# Nanobody designs against peroxiredoxin

Target, peroxiredoxin: MSENKKKLSLIVFSGTIDKLMPVGILASGAAAAGYEVNVFFTFWGLNAITKKSMEGMQPIDKNYEQFGPMMMQKMKEMNFPMWTQLLEQAKEVGEVKVIACSTTMEFFGIKRDDLAPFVDDVAGVATFLDRAEGGITLFI

Starting nanobody (numbered sequentially, as is the target): QVQLQESGGGLVQAGGSLRLSCAASGSISDSAIAGWYRQAPGKQREFVAISWGGYEGYAGSVKGRFTISRDNAKNTVYLQMNSLEPEDTAVYYCNVDKGFGSYWGQGTQVTVSA

Structure prediction before any mutation:
């Protein structure tokens, strides 16, 4: 039995801002709607959640370079929050856990102290799958 | 953690030019998003210009008259303002966005007289 709590679980493979903006939007919307939200950063998504990555902005995917900057300008004109602000806002209004993939950390030589402050846990795939069971799971 | 200080504002007659500077207290990454905004009395702050990577974008009301630029070696962002109009009168704010936050200067007054 799901105990009537809806779940959204995001597997964040991509570390480009065009993919990370939807992550922030989905997490924020789901948290506001009462979902339990898990956001699992793996591979190039994991690179995006390091302190080093947070010193600038994540790049746009090569395939979207022509239009991505114009979309960013529009977002700034609308005073739309960046994906990290959306994620932090989601954590304030709902149940949101940000999880760094432990296997990817070992592969890339990333230590827990290298991770952004909003990262809640370091865990493997088995722990993530256990949390995601019975909910909506999206790969981004 | 990054402090921004605007300079170069002042009083200028319509048709004139001004160059605003925004000095950062620390390094501005090439990937950080730099921008200029302005707020006229009694109005909401509005977007003026953005620089990100090689991209430059402008509000329609200033396009062709204003140019944003960066000198990363000096940790400085510029706004060149040409063909100024009385409607450009406002406090101009520098902004830098990074993954950890959005940083703003305290603003510099630009006044364009008829």
């Amino acid at each position: 039995m799901s105990e009537n709590k809806k779940k959204l679980s995001l597997i964040v493979f991509s570390g480009t801002i065009d993919k990370l903006m939807p992550v922030g939007i989905l997490a924020s919307g789901a948290a506001a709607a009462g979902y339990e939200v898990n956001v699992f950063f793996t591979f190039w998504g994991l690179n995006a959640i390091t302190k080093k990555s947070m010193e600038g902005m994540q790049p746009i995917d090569k395939n979207y370079e022509q239009f991505g900057p114009m979309m960013m300008q529009k977002m700034k004109e609308m005073n739309f929050p960046m994906w990290t602000q959306l994620l932090e806002q989601a954590k304030e209004v709902g149940e949101v856990k940000v999880i760094a993939c432990s296997t990817t950390m070992e592969f890339f030589g990333i230590k827990r102290d290298d991770l952004a402050p909003f990262v809640d846990d370091v865990a493997g795939v088995a722990t993530f799958l256990d949390r995601a069971e019975g909910g909506i799971t999206l790969f981004i | 953690q990054v402090q921004l200080q605007e300079s170069g504002g002042g009083l200028v007659q319509a048709g004139g030019s001004l160059r605003l500077s925004c000095a950062a207290s620390g390094s501005i990454s090439d990937s950080a998003i730099a921008g200029w905004y302005r707020q006229a009395p009694g109005k909401q702050r509005e977007f003026v210009a953005i620089s990100w990577g090689g991209y430059e974008g402008y509000a329609g009301s200033v396009k062709g008259r204003f140019t944003i630029s960066r000198d990363n070696a000096k940790n400085t962002v510029y706004l060149q303002m040409n063909s100024l109009e009385p409607e450009d009168t406002a406090v101009y704010y520098c902004n830098v966005d990074k993954g950890f936050g959005s940083y703003w200067g305290q603003g510099t007054q630009v006044t364009v007289s008829a």

Every structure here was computed, and each effect reflects a model's rating of the interface rather than a measurement.

## The binder loops around the target's M54 and M57

Design 1 combined S31F in CDR1 with F100W in CDR3. S31 had hydrogen-bonded to the backbone of the target's M57, and F100 had rested on its M54. The pair was predicted to be tolerated, scoring about level with the start, and was not kept. W100 reached the target's K51, E55, A116 and P117, while F31 retained only the backbone-to-backbone bond. Gains and losses may have cancelled.

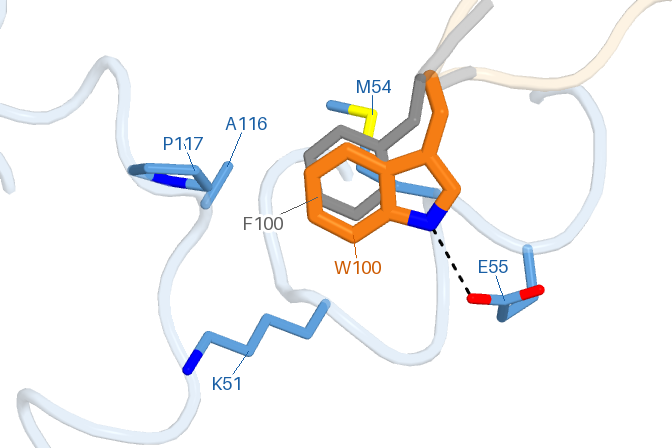
F100W by the target's K51, M54, E55, A116 and P117, with the old side chain gray, the new one orange and target residues blue. These views use one predicted model apiece and draw its polar contacts as dashes; the description keeps to bonds found in a majority of the models.

Design 2 made S29K in CDR1 and W52Y in CDR2. S29 had only grazed the target's E55 and G56, while W52 had lain against its I17, M57, I60, P69 and M72. Predicted affinity increased, and this became the working design. K29 leaned on E55, and Y52 kept the tryptophan's partners except I17. A smaller ring may suit this hydrophobic patch, or lysine its acidic neighbor; the effects were not separated.

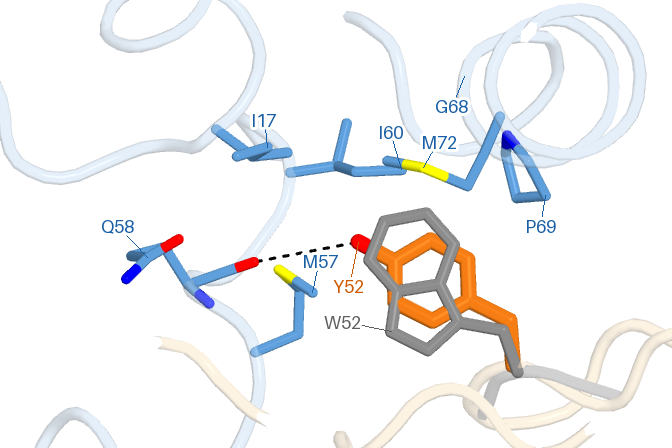
W52Y among the target's I17, M57, I60, P69 and M72.

## Along the target's Q73 helix

Design 3 paired Y58H in CDR2 with D97G in CDR3. The backbone of Y58 had hydrogen-bonded to the target's Q73, and D97 had formed a salt bridge with its K76. The predicted effect was strongly negative, with no reliable binding arrangement. Glycine cannot make that salt bridge, a plausible cause, though Y58H may have contributed.

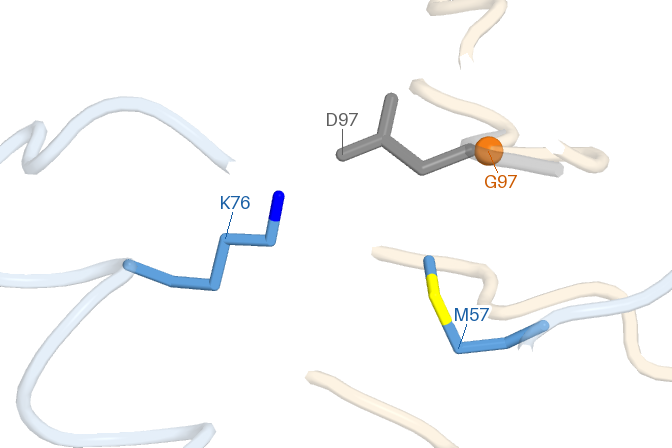
D97G laid onto the earlier design's pose, beside the target's M57 and K76.

In design 4 the changes were S31D and Y55I. S31 had shared a backbone bond with the target's M57; Y55, in CDR2, had covered its P69 and M70 and hydrogen-bonded to Q73. The result scored below the working design. D31 touched M57 without the bond, and I55 shifted to E65 and P69. The lost hydrogen bonds, or a charge beside methionine, may have been responsible.

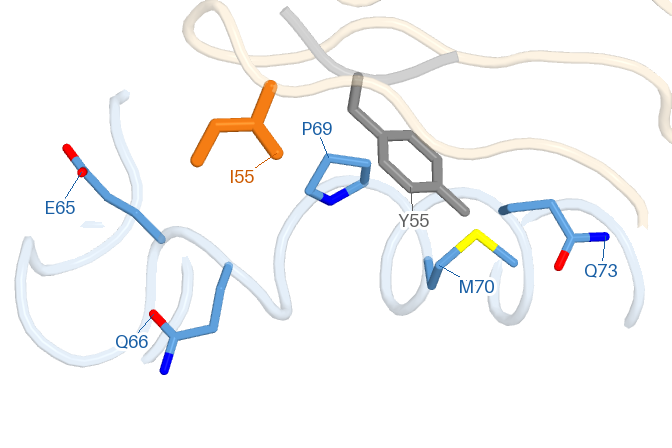
Y55I near the target's E65, P69, M70 and Q73.

Design 5 brought together I50L in CDR2 and G99V in CDR3. I50 had contacted the target's M72 and Q73, and G99 had made backbone hydrogen bonds with its M54 and G56. Predicted affinity decreased. L50 traded M72 for P69, while V99 kept the G56 bond, lost the one to M54 and pressed against M54, W83 and T84. A branched side chain may crowd this turn, but either change could have been the cause.

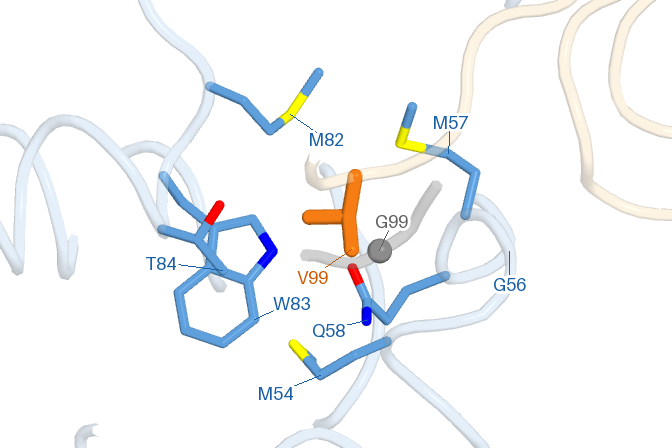
G99V by the target's M54, G56, W83 and T84.

## Binder position 52 and the target's M57–M72 patch

Design 6 tried Y52R with Y55V. Y52 had sat on the target's M57, I60, P69 and M72, and Y55 on its P69, M70 and Q73. This was predicted to be severely damaging, and the model could not place the binder confidently. Removing both rings probably left the hydrophobic surface poorly covered.

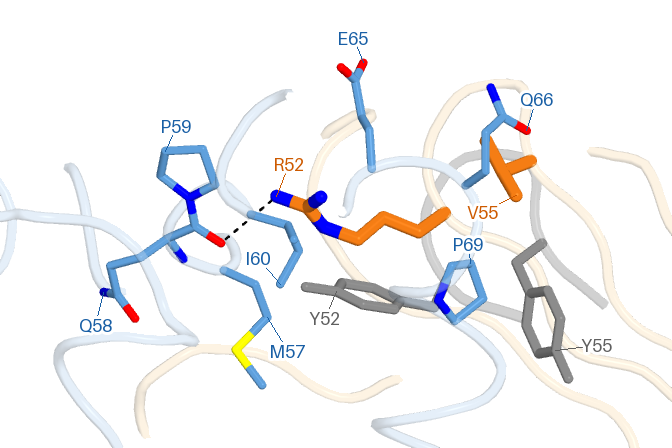
Y52R and Y55V near the target's M57, I60, E65 and P69.

Design 7 combined A32V, at a CDR1 residue that had just brushed the target's G56 and M57, with Y52E, replacing the ring on the hydrophobic patch. It scored far below the working design and gave no dependable pose. Burying a carboxylate among nonpolar residues is usually costly, although the valine's share was unknown.

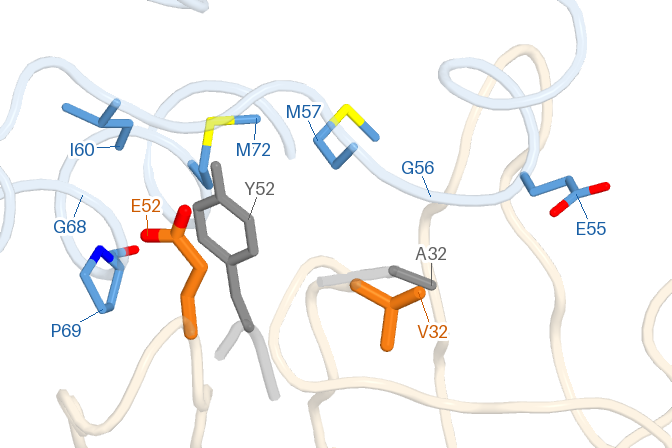
Y52E and A32V by the target's G56, M57, I60, P69 and M72.

Design 8 made Y52R alone, again removing the ring from the target's M57, I60, P69 and M72. Predicted affinity decreased sharply. R52 hydrogen-bonded to the backbone of M57 and Q58 but no longer lay against I60 or P69. The new polar bonds apparently could not replace a broad aromatic face, and this change could account for much of design 6's result.

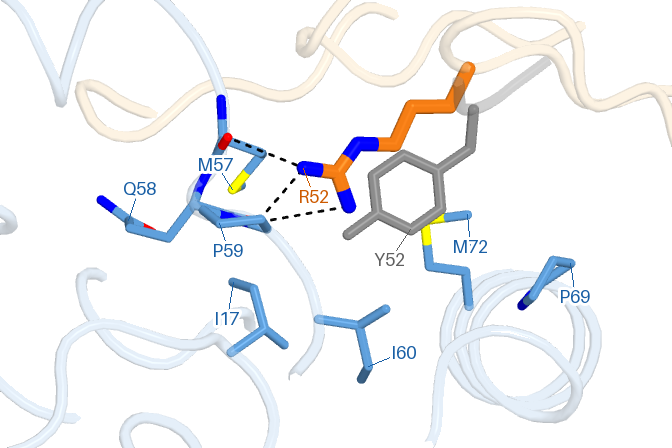
Y52R among the target's M57, Q58, I60, P69 and M72.

## CDR2 and its neighbors facing the target's P69 and K76

Design 9 joined Y55N to D97S. Y55 had contacted the target's P69, M70 and Q73, and D97 had paired with its K76. The predicted effect was very negative, and the binder's placement was uncertain. As in design 3, the salt-bridging aspartate was gone, though a small polar residue at 55 may also have covered P69 poorly.

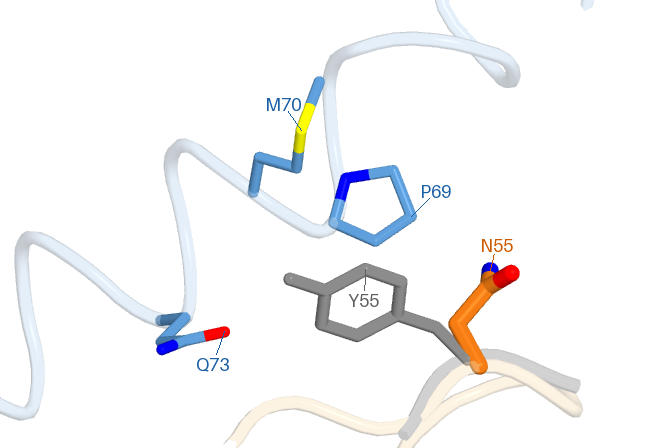
Y55N laid onto the earlier design's pose, near the target's P69, M70 and Q73.

Design 10 introduced I33Y in CDR1 and Y55G. I33 had nestled against the target's M57, M72 and K76, and Y55 against its P69, M70 and Q73. The pair was predicted to be highly damaging. Y33 kept the same partners, while G55 scarcely reached P69. The missing side chain at 55 was a likely cause, but crowding by Y33 could not be excluded.

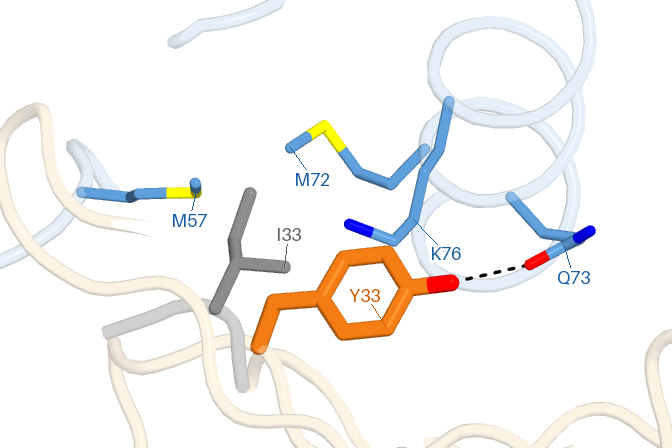
I33Y against the target's M57, M72, Q73 and K76.

Design 11 changed CDR2 through Y52I and G57D. Y52 had spanned the target's hydrophobic patch, and the binder's G57 had lightly touched the target's Q73. It scored far below the working design. I52 met only G68 and P69, D57 sat against P69, and the binder's S31 lost its backbone bond to the target's M57. Isoleucine was probably too short to fill the site, and the added charge may have hurt too.

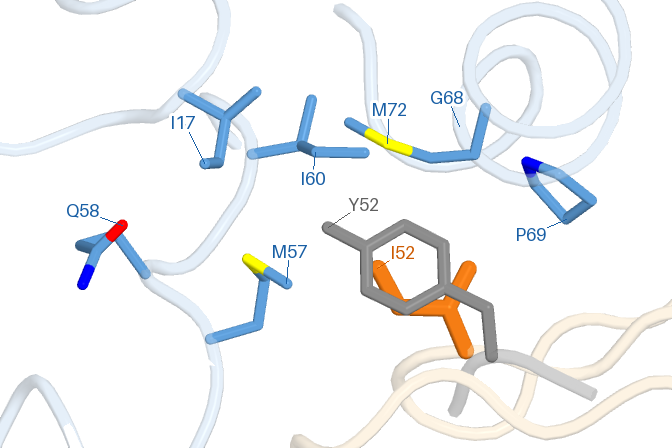
Y52I near the target's M57, I60, G68, P69 and M72.

## The CDR3 turn and the CDR2 tip

Design 12 made only G99P, at the glycine whose backbone had bonded to the target's M54 and G56. Predicted affinity decreased steeply. P99 touched M54, G56, M57 and T84 and hydrogen-bonded to T84, but both original bonds disappeared. Proline lacks an amide hydrogen and restricts the backbone, which probably disrupted the pairing.

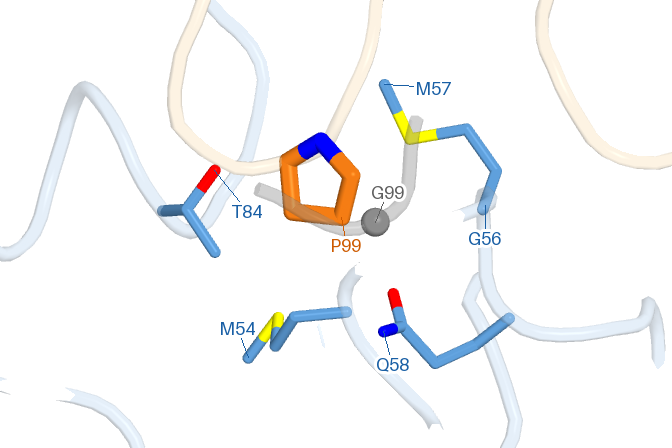
G99P by the target's M54, G56, M57 and T84.

Design 13 made only Y55L, replacing the ring that had contacted the target's P69, M70 and Q73. The change was predicted to be advantageous and entered the working design. L55 settled on E65 and P69. The binder's framework Y37 now hydrogen-bonded to the target's Q73 and touched K76, and S31 regained a bond to M57. Leucine may have let the binder seat better. I55 had the same partners in design 4, so that result may have reflected S31D or isoleucine's different shape.

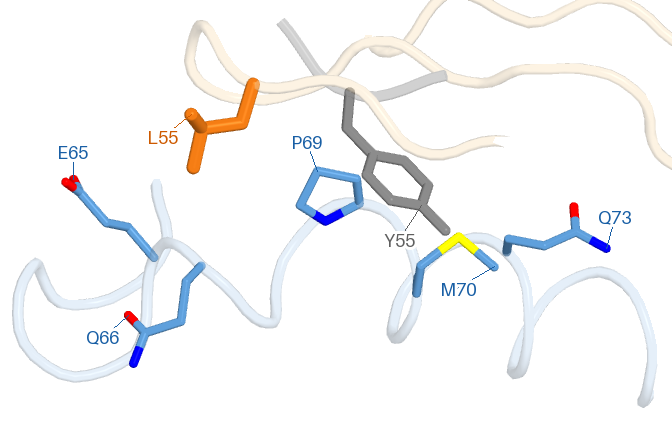
Y55L near the target's E65, P69, M70 and Q73.

Design 14 combined Y52I and G99K. By then Y52 also touched the target's G68 and hydrogen-bonded to the backbone of Q58 and I60, while G99 bonded to its M54, G56 and T84. The predicted effect was heavily negative. I52 reached only M57 and P69, and K99 merely rested on M54. Both sites lost their hydrogen bonds, and either loss could explain the drop.

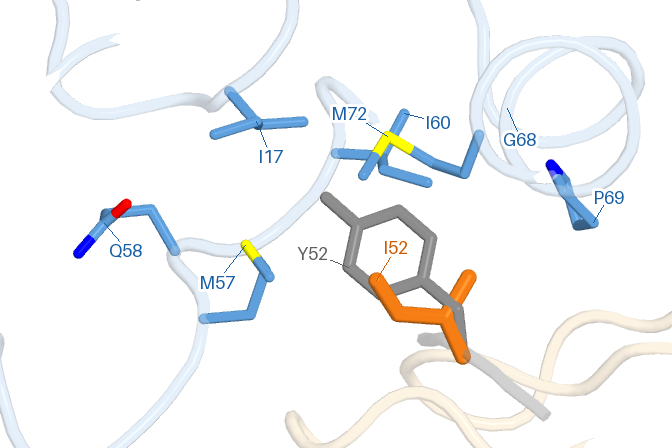
Y52I among the target's M57, Q58, I60, P69 and M72.

Design 15 paired the reversion K29S with G99A. K29 had touched the target's E55 and bonded to the backbone of its K52; G99 had bonded to M54, G56 and T84. It scored above the working design and replaced it. S29 made little contact. A99 kept the G56 and T84 bonds and exchanged the M54 bond for nonpolar contact, while the binder's F100 moved from the target's A116 and P117 toward E88. A methyl group may fit where larger groups did not, though neither change was tested alone.

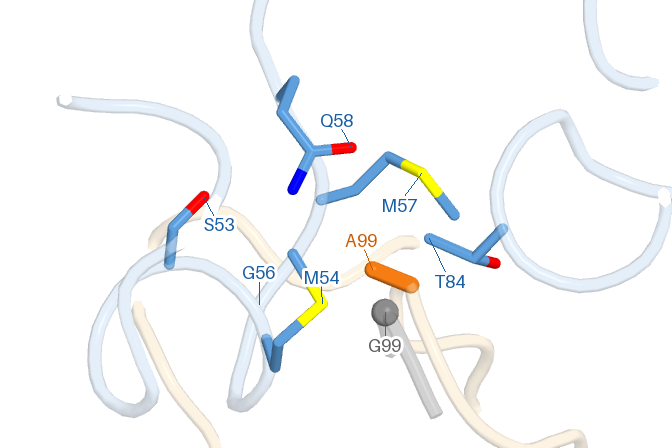
G99A by the target's M54, G56, M57 and T84.

## The whole interface

Design 15 was the best overall. Carrying W52Y, Y55L and G99A, it scored far above the start, with a confidently predicted interface.

Final nanobody: QVQLQESGGGLVQAGGSLRLSCAASGSISDSAIAGWYRQAPGKQREFVAISYGGLEGYAGSVKGRFTISRDNAKNTVYLQMNSLEPEDTAVYYCNVDKAFGSYWGQGTQVTVSA

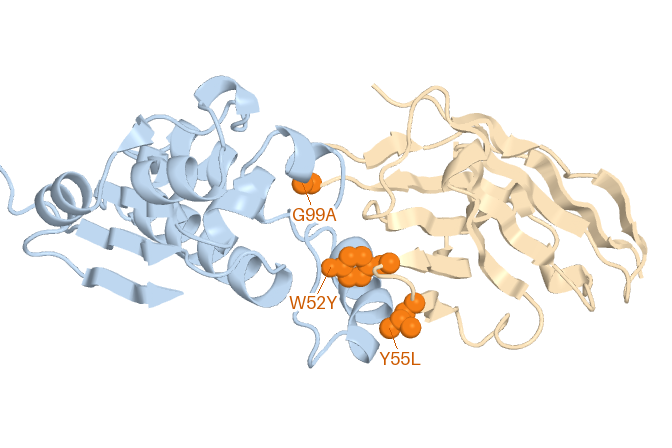
The final complex, with the target pale blue, the binder pale orange and side chains that differ from the start as orange spheres.

The predictions favored an aromatic residue at binder position 52, with tyrosine covering the target's M57, I60, P69 and M72 and bonding to the backbone of Q58 and I60. They favored leucine at 55 against the target's E65 and P69, and alanine or glycine at 99, with its backbone free to pair with the target's G56. Throughout the improvements, the binder retained D97 opposite the target's K76, S31 and I33 against M57, and F100 on M54. Lysine at 29 appeared dispensable.

The clearest changes to avoid were arginine at 52 and proline at 99, each predicted to be severely damaging alone. Glutamate or isoleucine at 52, glycine or asparagine at 55, valine or lysine at 99 and loss of D97 were also disfavored, though they were tested only alongside other changes.